# A nanobody against a Streptomyces DUF6415 protein

Our target is a DUF6415 family natural product biosynthesis protein from Streptomyces: MTAPASKVVPLDLETMRACADRTLANDAEVLSPDVLETLTLQLHGHLMLAVPEVETVGQALPEDSVARACARFCVGEARLRLSAQPGRSLSARIAQSQRLARSVRALCDHYENDDHQCPNAPE

Our starting nanobody, numbered sequentially rather than by an antibody scheme, is: QVQLQESGGGLVQPGGSLRLSCAASGRISSDALHSWFRQAPGKEREFVAVANLGDGTAFYADSVQGRFTVSRDDAKNTVYLQMNSLKPEDTAVYYCAILLWPSRGNYFEYWGQGTQVTVSS

A model of the two together, with the target as the first chain:
Amino acid sequence: MTAPASKVVPLDLETMRACADRTLANDAEVLSPDVLETLTLQLHGHLMLAVPEVETVGQALPEDSVARACARFCVGEARLRLSAQPGRSLSARIAQSQRLARSVRALCDHYENDDHQCPNAPE
Amino acid sequence: QVQLQESGGGLVQPGGSLRLSCAASGRISSDALHSWFRQAPGKEREFVAVANLGDGTAFYADSVQGRFTVSRDDAKNTVYLQMNSLKPEDTAVYYCAILLWPSRGNYFEYWGQGTQVTVSS
Repeated sequence: MTAPASKVVPLDLETMRACADRTLANDAEVLSPDVLETLTLQLHGHLMLAVPEVETVGQALPEDSVARACARFCVGEARLRLSAQPGRSLSARIAQSQRLARSVRALCDHYENDDHQCPNAPE
Repeated sequence: QVQLQESGGGLVQPGGSLRLSCAASGRISSDALHSWFRQAPGKEREFVAVANLGDGTAFYADSVQGRFTVSRDDAKNTVYLQMNSLKPEDTAVYYCAILLWPSRGNYFEYWGQGTQVTVSS
């Protein structure tokens, strides 16, 4: 009997989106530095998992698909943001974490909507 | 509800330059992604560029990298494709396009009608 270990674990979109939403909330500037650091580490982890998955999903789309072009952008943008070194001020750290969160949201949208995975929300 | 119209195409000599415009009507978020595609005679339509014009980040097909640049006039709902060092291989109908998600799990691609670029000696 073969183990089910060959199953690819899907991205946990609800957890990823919750982390991004918390980071982008209107009261995000009142986060303690410790909470901000934790969210930022989680956002980094989410992007590290999501970037290759969305890249794969996007590459399966037709060459003339606008969705493919947009996925290409979101993957590239996320990679740039992952490599960025923010300034040390609290406001610079908040802004960087918000950029990471926006990338998490965008990658979740592409992963969910690009169609080689299970499309469970037809119009 | 969204309409896109390209303009600025024409005949140009190799090594010349053209600037294409993509005017949008309708409601588009300032963070929307704009893309350019082209279709040469007898070929499949191919990707040219995609950009977020809020911060200027853009990615290009290898065949145009370093020669083409996407930009926006902040005062207008218009996107530009600056094409420099044009080659006969750049001859094509150029299209702008956007992707919108009006609801989760659905999306729509909107395309312009295209503008002809001809690079010929």

Every structure and outcome here comes from prediction, with nothing measured.

## The loops around target F73

The first trial makes three replacements in the binder: F59→K, R104→N and G105→L. For binding, they are predicted to be very harmful. Originally, F59 in CDR2 lies against target F73, G76, E77 and L80, while in CDR3, R104 forms a salt bridge with target E112 and the G105 backbone hydrogen-bonds to target N113. The variant cannot be placed reliably, so we can't tell which change matters.

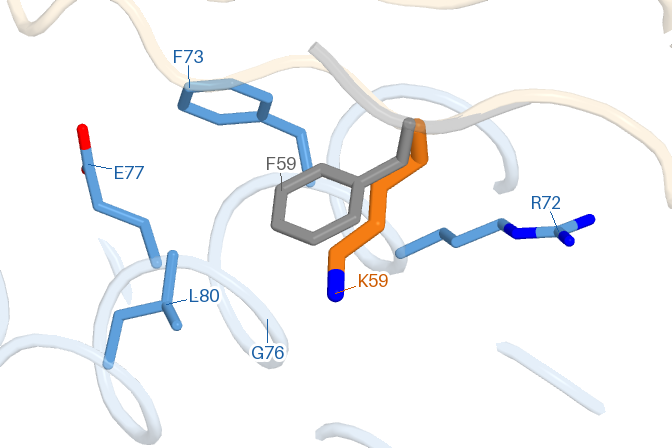
F59→K laid onto the earlier pose, with the old side chain gray, the new one orange, and target residues including F73 and L80 blue. In every panel, a dashed line is a polar contact in that particular model; only those that persist from model to model count as bonds in the text.

Next is L33→Y, in CDR1. This form of the binder is expected to grip much less tightly. Leucine sits against target C70 and F73, and tyrosine yields no dependable pose. Perhaps the ring is too bulky there.

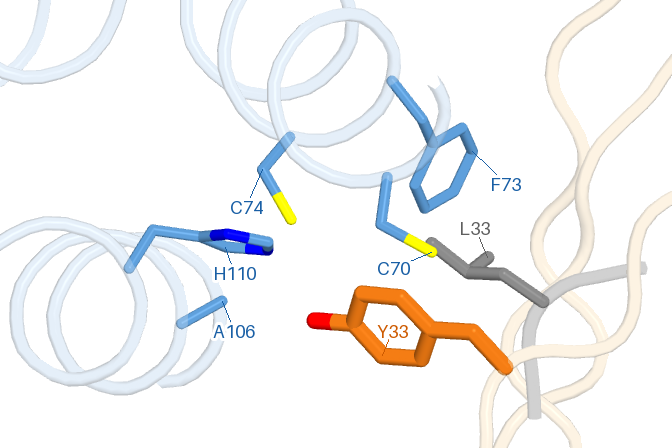
L33→Y near target C70, F73 and H110.

Should the binder carry D31→N, D55→R, L99→F and F108→H, its predicted affinity rises. D55 puts a negative charge beside target E77; arginine makes a salt bridge instead, though near the positive target R81. N31 reaches target A121, F99 keeps target V66 but gives up A67 and C70, and position 108 has no lasting contact either way. The pose shifts, bringing binder W101 onto target C70 and C118. Charge reversal is a plausible explanation, but we can't separate it from the rest. This becomes the working design.

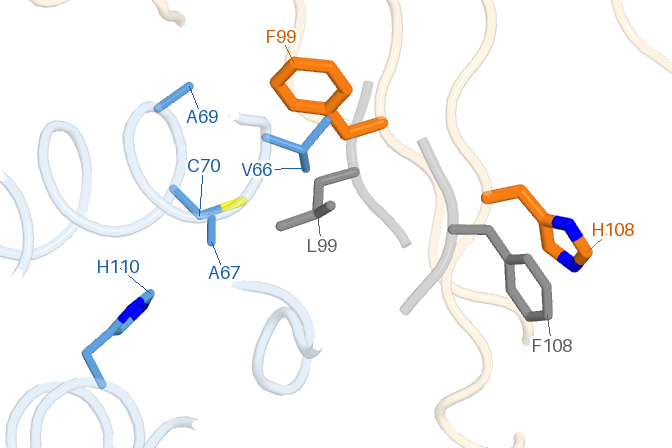
L99→F and F108→H, with target V66, A67 and C70.

Now L33→Y returns on this new background. The substitution sharply reduces modelled affinity. Leucine touches target C70, F73 and P122, whereas tyrosine keeps only F73 and the binder shifts. Both backgrounds thus suggest a poor fit for tyrosine.

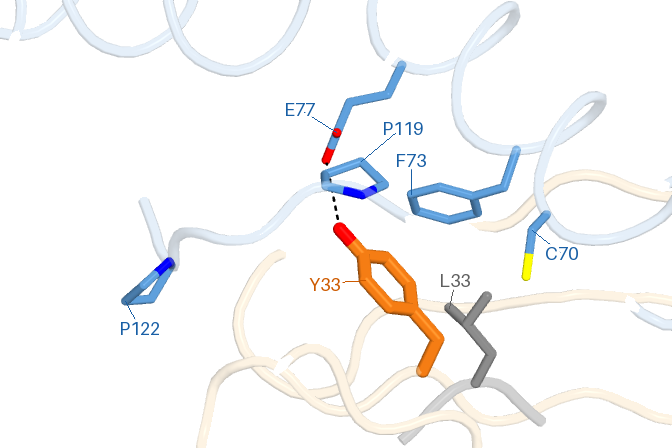
L33→Y beside target C70, F73 and P122.

## CDR3 and the CDR2 surface

Take L100→D, in CDR3. For binding, it is computed to be beneficial. Neither side chain holds a contact with the target, so there is no direct explanation. The effect may be indirect: binder L33, W101 and W111 gain target A69, V66 and D64, respectively, while binder N31 and E109 loosen from target A121 and V66. We carry D100 forward.

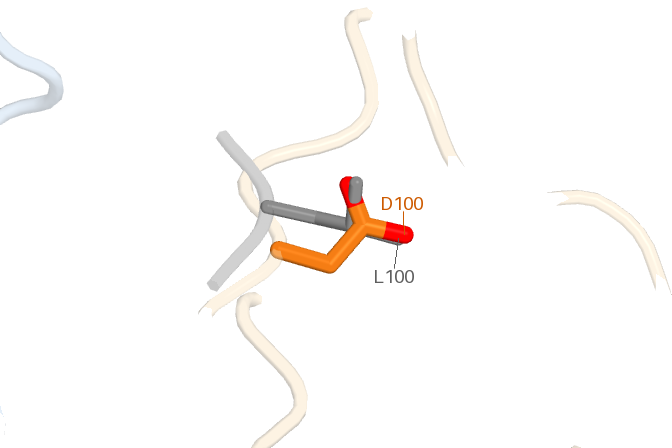
L100→D, with no target residue close enough to draw.

With T57→R, F99→L and R104→D, the binder is predicted to hold the target far less tightly. In the working design, T57 rests on target F73 and F99 on target S65, V66 and A69, while R104 no longer has a steady partner. Disturbed packing could be responsible, but the variant gives no trustworthy pose to check.

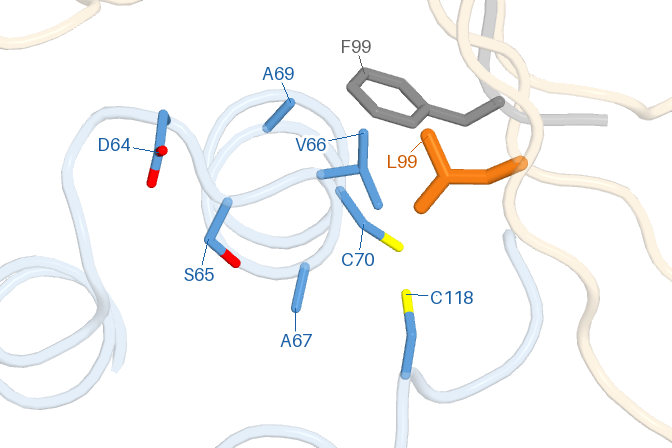
F99→L near target S65, V66 and A69.

Should the binder carry just T57→G, its affinity is expected to hold about steady. Threonine leans on target F73, and glycine only grazes it, so that side-chain contact seems dispensable. The working design keeps threonine.

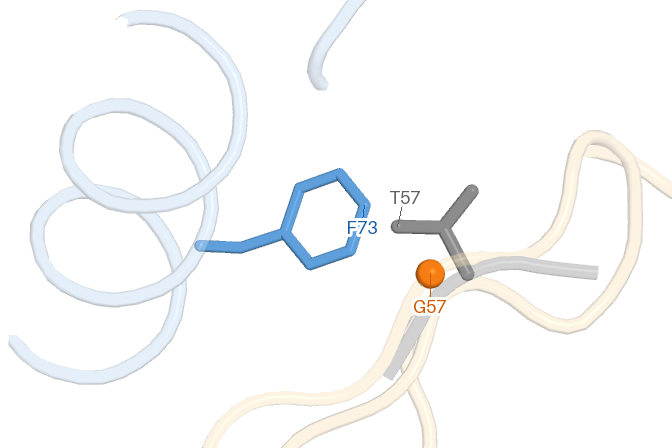
T57→G beside target F73.

Also in CDR2, the V50→Y substitution greatly reduces predicted affinity. Valine meets target F73. Tyrosine instead contacts target C70 and H110, hydrogen-bonding to the latter, in a different pose. Probably the larger side chain can't fit the original arrangement, and a new hydrogen bond is poor compensation.

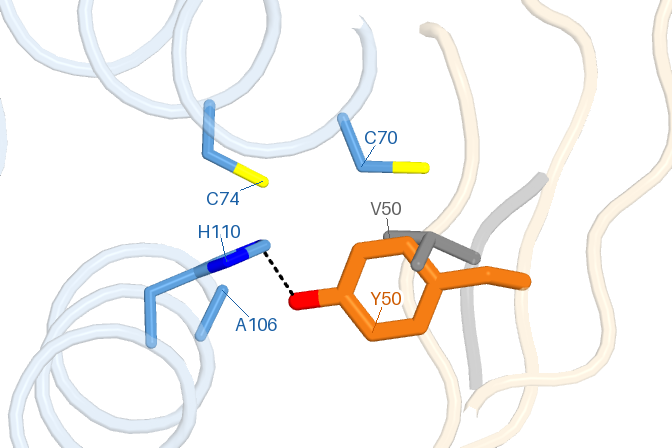
V50→Y with target C70 and H110, the old binder laid onto the new pose.

## Across the three binding loops

Next come N31→D, F99→L and R104→S. For modelled binding, they are very harmful, leaving no convincing pose. Beforehand, N31 just brushes target A121 and R104 has no persistent contact, so suspicion falls on F99 and its packing against target S65, V66 and A69. Still, the starting design has leucine there, and the other replacements both make the binder more negative.

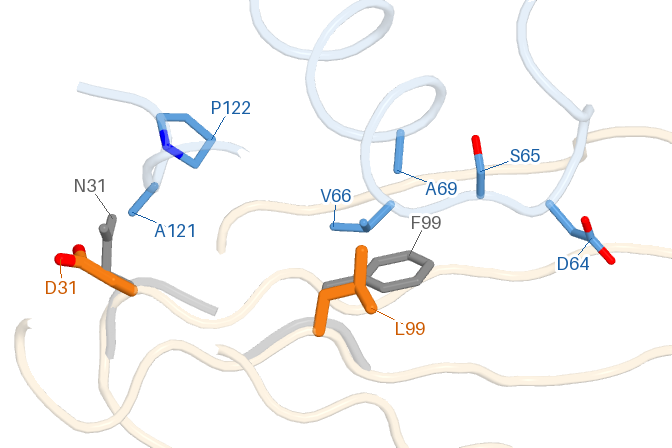
F99→L and N31→D laid onto the earlier pose, near target V66, A69 and A121.

The form with L33→K, A51→S, N52→F and F59→E has a much weaker predicted grip. All four original residues border target F73, although A51 hardly reaches it. No reliable complex emerges. Putting charges at 33 and 59 may be costly, because they would have to shed water to cover a largely nonpolar patch.

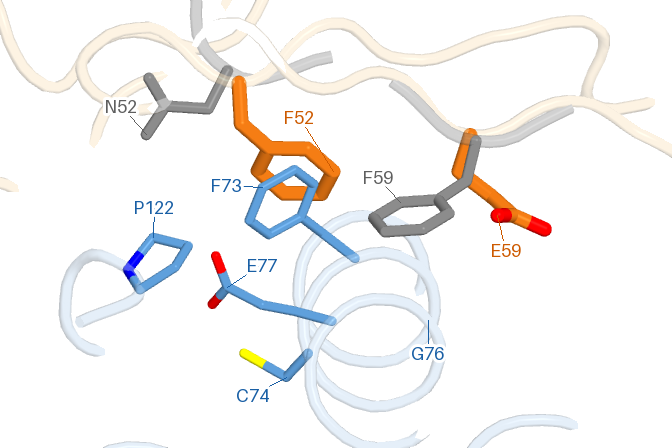
F59→E and N52→F laid onto the earlier pose, near target F73, G76 and E77.

Give the binder N31→S, R55→D, F59→Y and Y107→V, and its computed affinity falls steeply. Position 55 trades its salt bridge with target E77 for a like-charge encounter, and 107 loses its hold on target V66. S31 only skims the target's tail. Y59 adds contact with target L80 and a hydrogen bond to the E77 backbone, apparently too little to offset the losses.

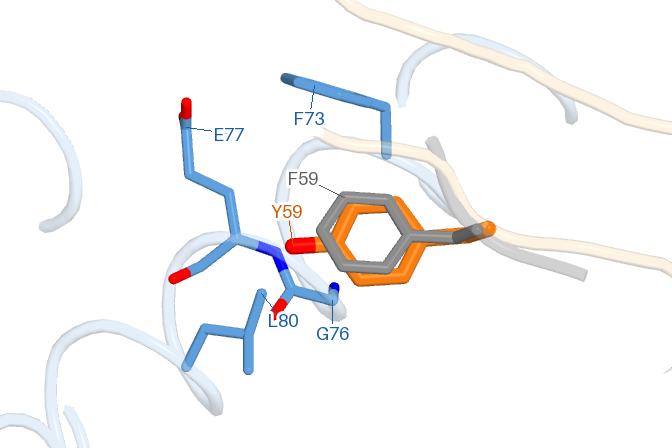
F59→Y against target F73, G76, E77 and L80.

The F59→V, F99→L and W101→V substitutions strongly reduce expected affinity. Each removes an aromatic side chain: F59 from target F73, G76 and E77, F99 from around target V66, and W101 from target V66, C70 and N120. The variant has no credible pose. Lost packing is a reasonable guess, though we can't assign it to one position.

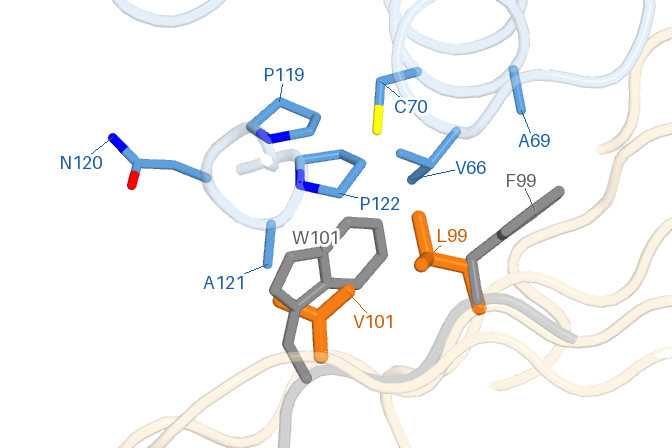
W101→V and F99→L laid onto the earlier pose, near target V66, C70 and N120.

## The target's helix and tail

Now consider L33→I, T57→S and F99→A. For binding, the combination is predicted to be beneficial. I33 keeps target C70 and F73 but drops A69, and S57 still touches F73. A99 meets target C118 instead of S65, V66 and A69, which gain contacts with binder framework residues F37 and F47. Binder W101 leaves target V66 and C70. Removing the ring may let the framework settle closer, though no replacement is tested alone. All three enter the working design.

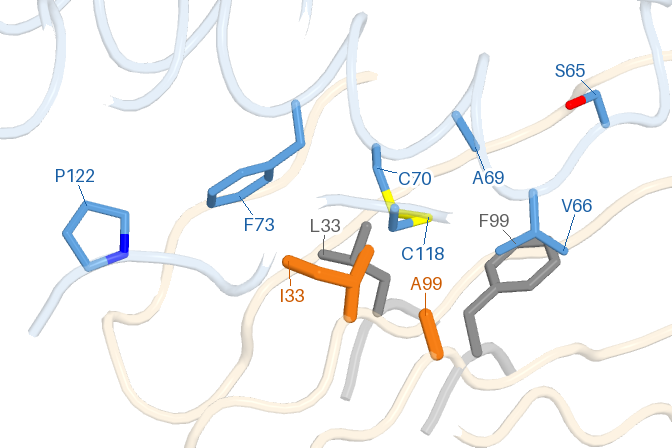
L33→I and F99→A, with target V66, C70, F73 and C118.

The V50→F, R55→K and F59→Y form is modelled to grip far less tightly. It adopts another pose: position 50 moves from target A69 and F73 to C70, C74, A106 and H110. K55 pairs with target E112 rather than E77, and Y59 hydrogen-bonds to target R81 while losing G76, E77 and L80. The resemblance to V50→Y suggests that a ring at 50 displaces the binder.

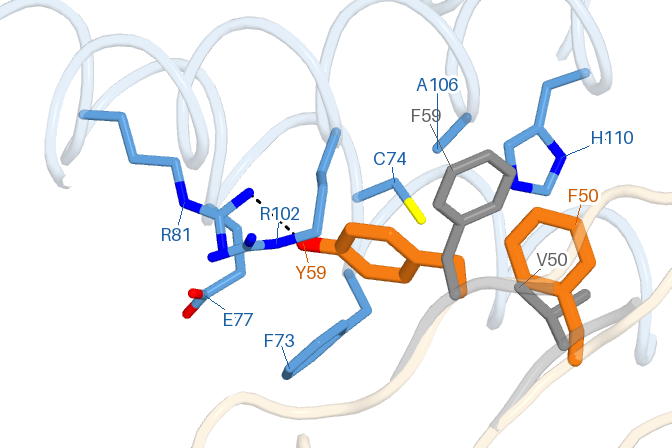
F59→Y and V50→F with target F73, R81 and H110, the old binder laid onto the new pose.

Should the binder carry N52→K, W101→Q and E109→I, its predicted affinity drops a long way. K52 stays on target F73 and gains a salt bridge to E77, but binder R55 loses its own as the pose shifts. Q101 gives up tryptophan's contacts with target C118 and N120. I109 keeps target V66 and adds C118 and P119, seemingly without making up the difference.

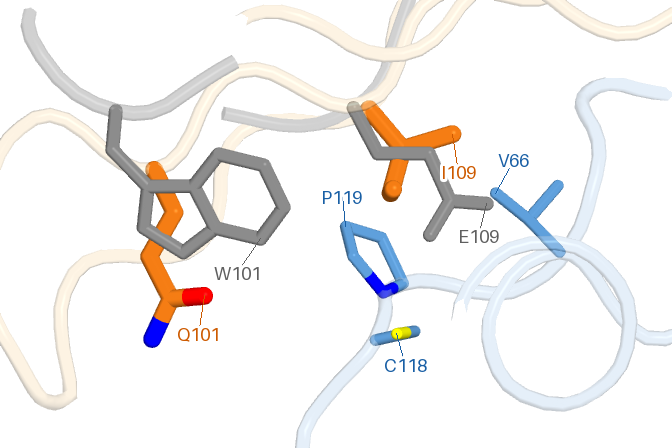
W101→Q and E109→I with target V66, C118 and P119, the old binder laid onto the new pose.

## The whole interface

The best design carries D31→N, L33→I, D55→R, T57→S, L99→A, L100→D and F108→H, and is predicted to bind far better than the start: QVQLQESGGGLVQPGGSLRLSCAASGRISSNAIHSWFRQAPGKEREFVAVANLGRGSAFYADSVQGRFTVSRDDAKNTVYLQMNSLKPEDTAVYYCAIADWPSRGNYHEYWGQGTQVTVSS

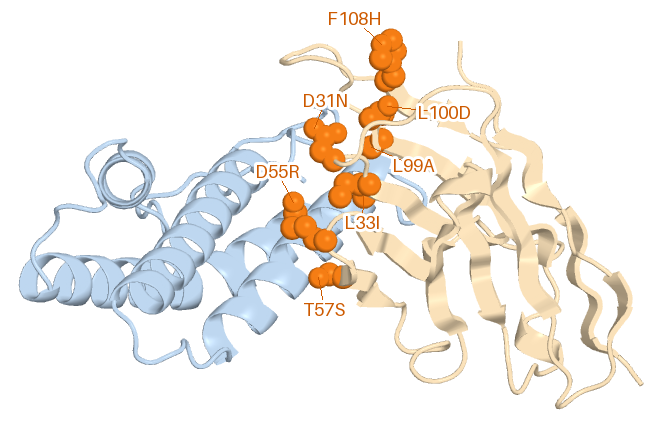
The final complex, with the target pale blue, the binder pale orange and changed side chains as orange spheres.

So what does this target want? Around target F73, the predictions favor aliphatic side chains at binder positions 33 and 50, alongside N52 and the ring of F59; position 57 can be small. They favor arginine at 55, facing target E77. Binder F37, R45, F47 and W111 cover target D64 through R72, with R45 supplying a salt bridge. In CDR3, the favored combination has alanine at 99 and tryptophan at 101 against the target's tail, with aspartate between them.

The predictions argue against tyrosine at binder position 33 and rings at 50. More tentatively, since those replacements come in groups, they discourage an acid at 55, a charge at 59 and giving up W101.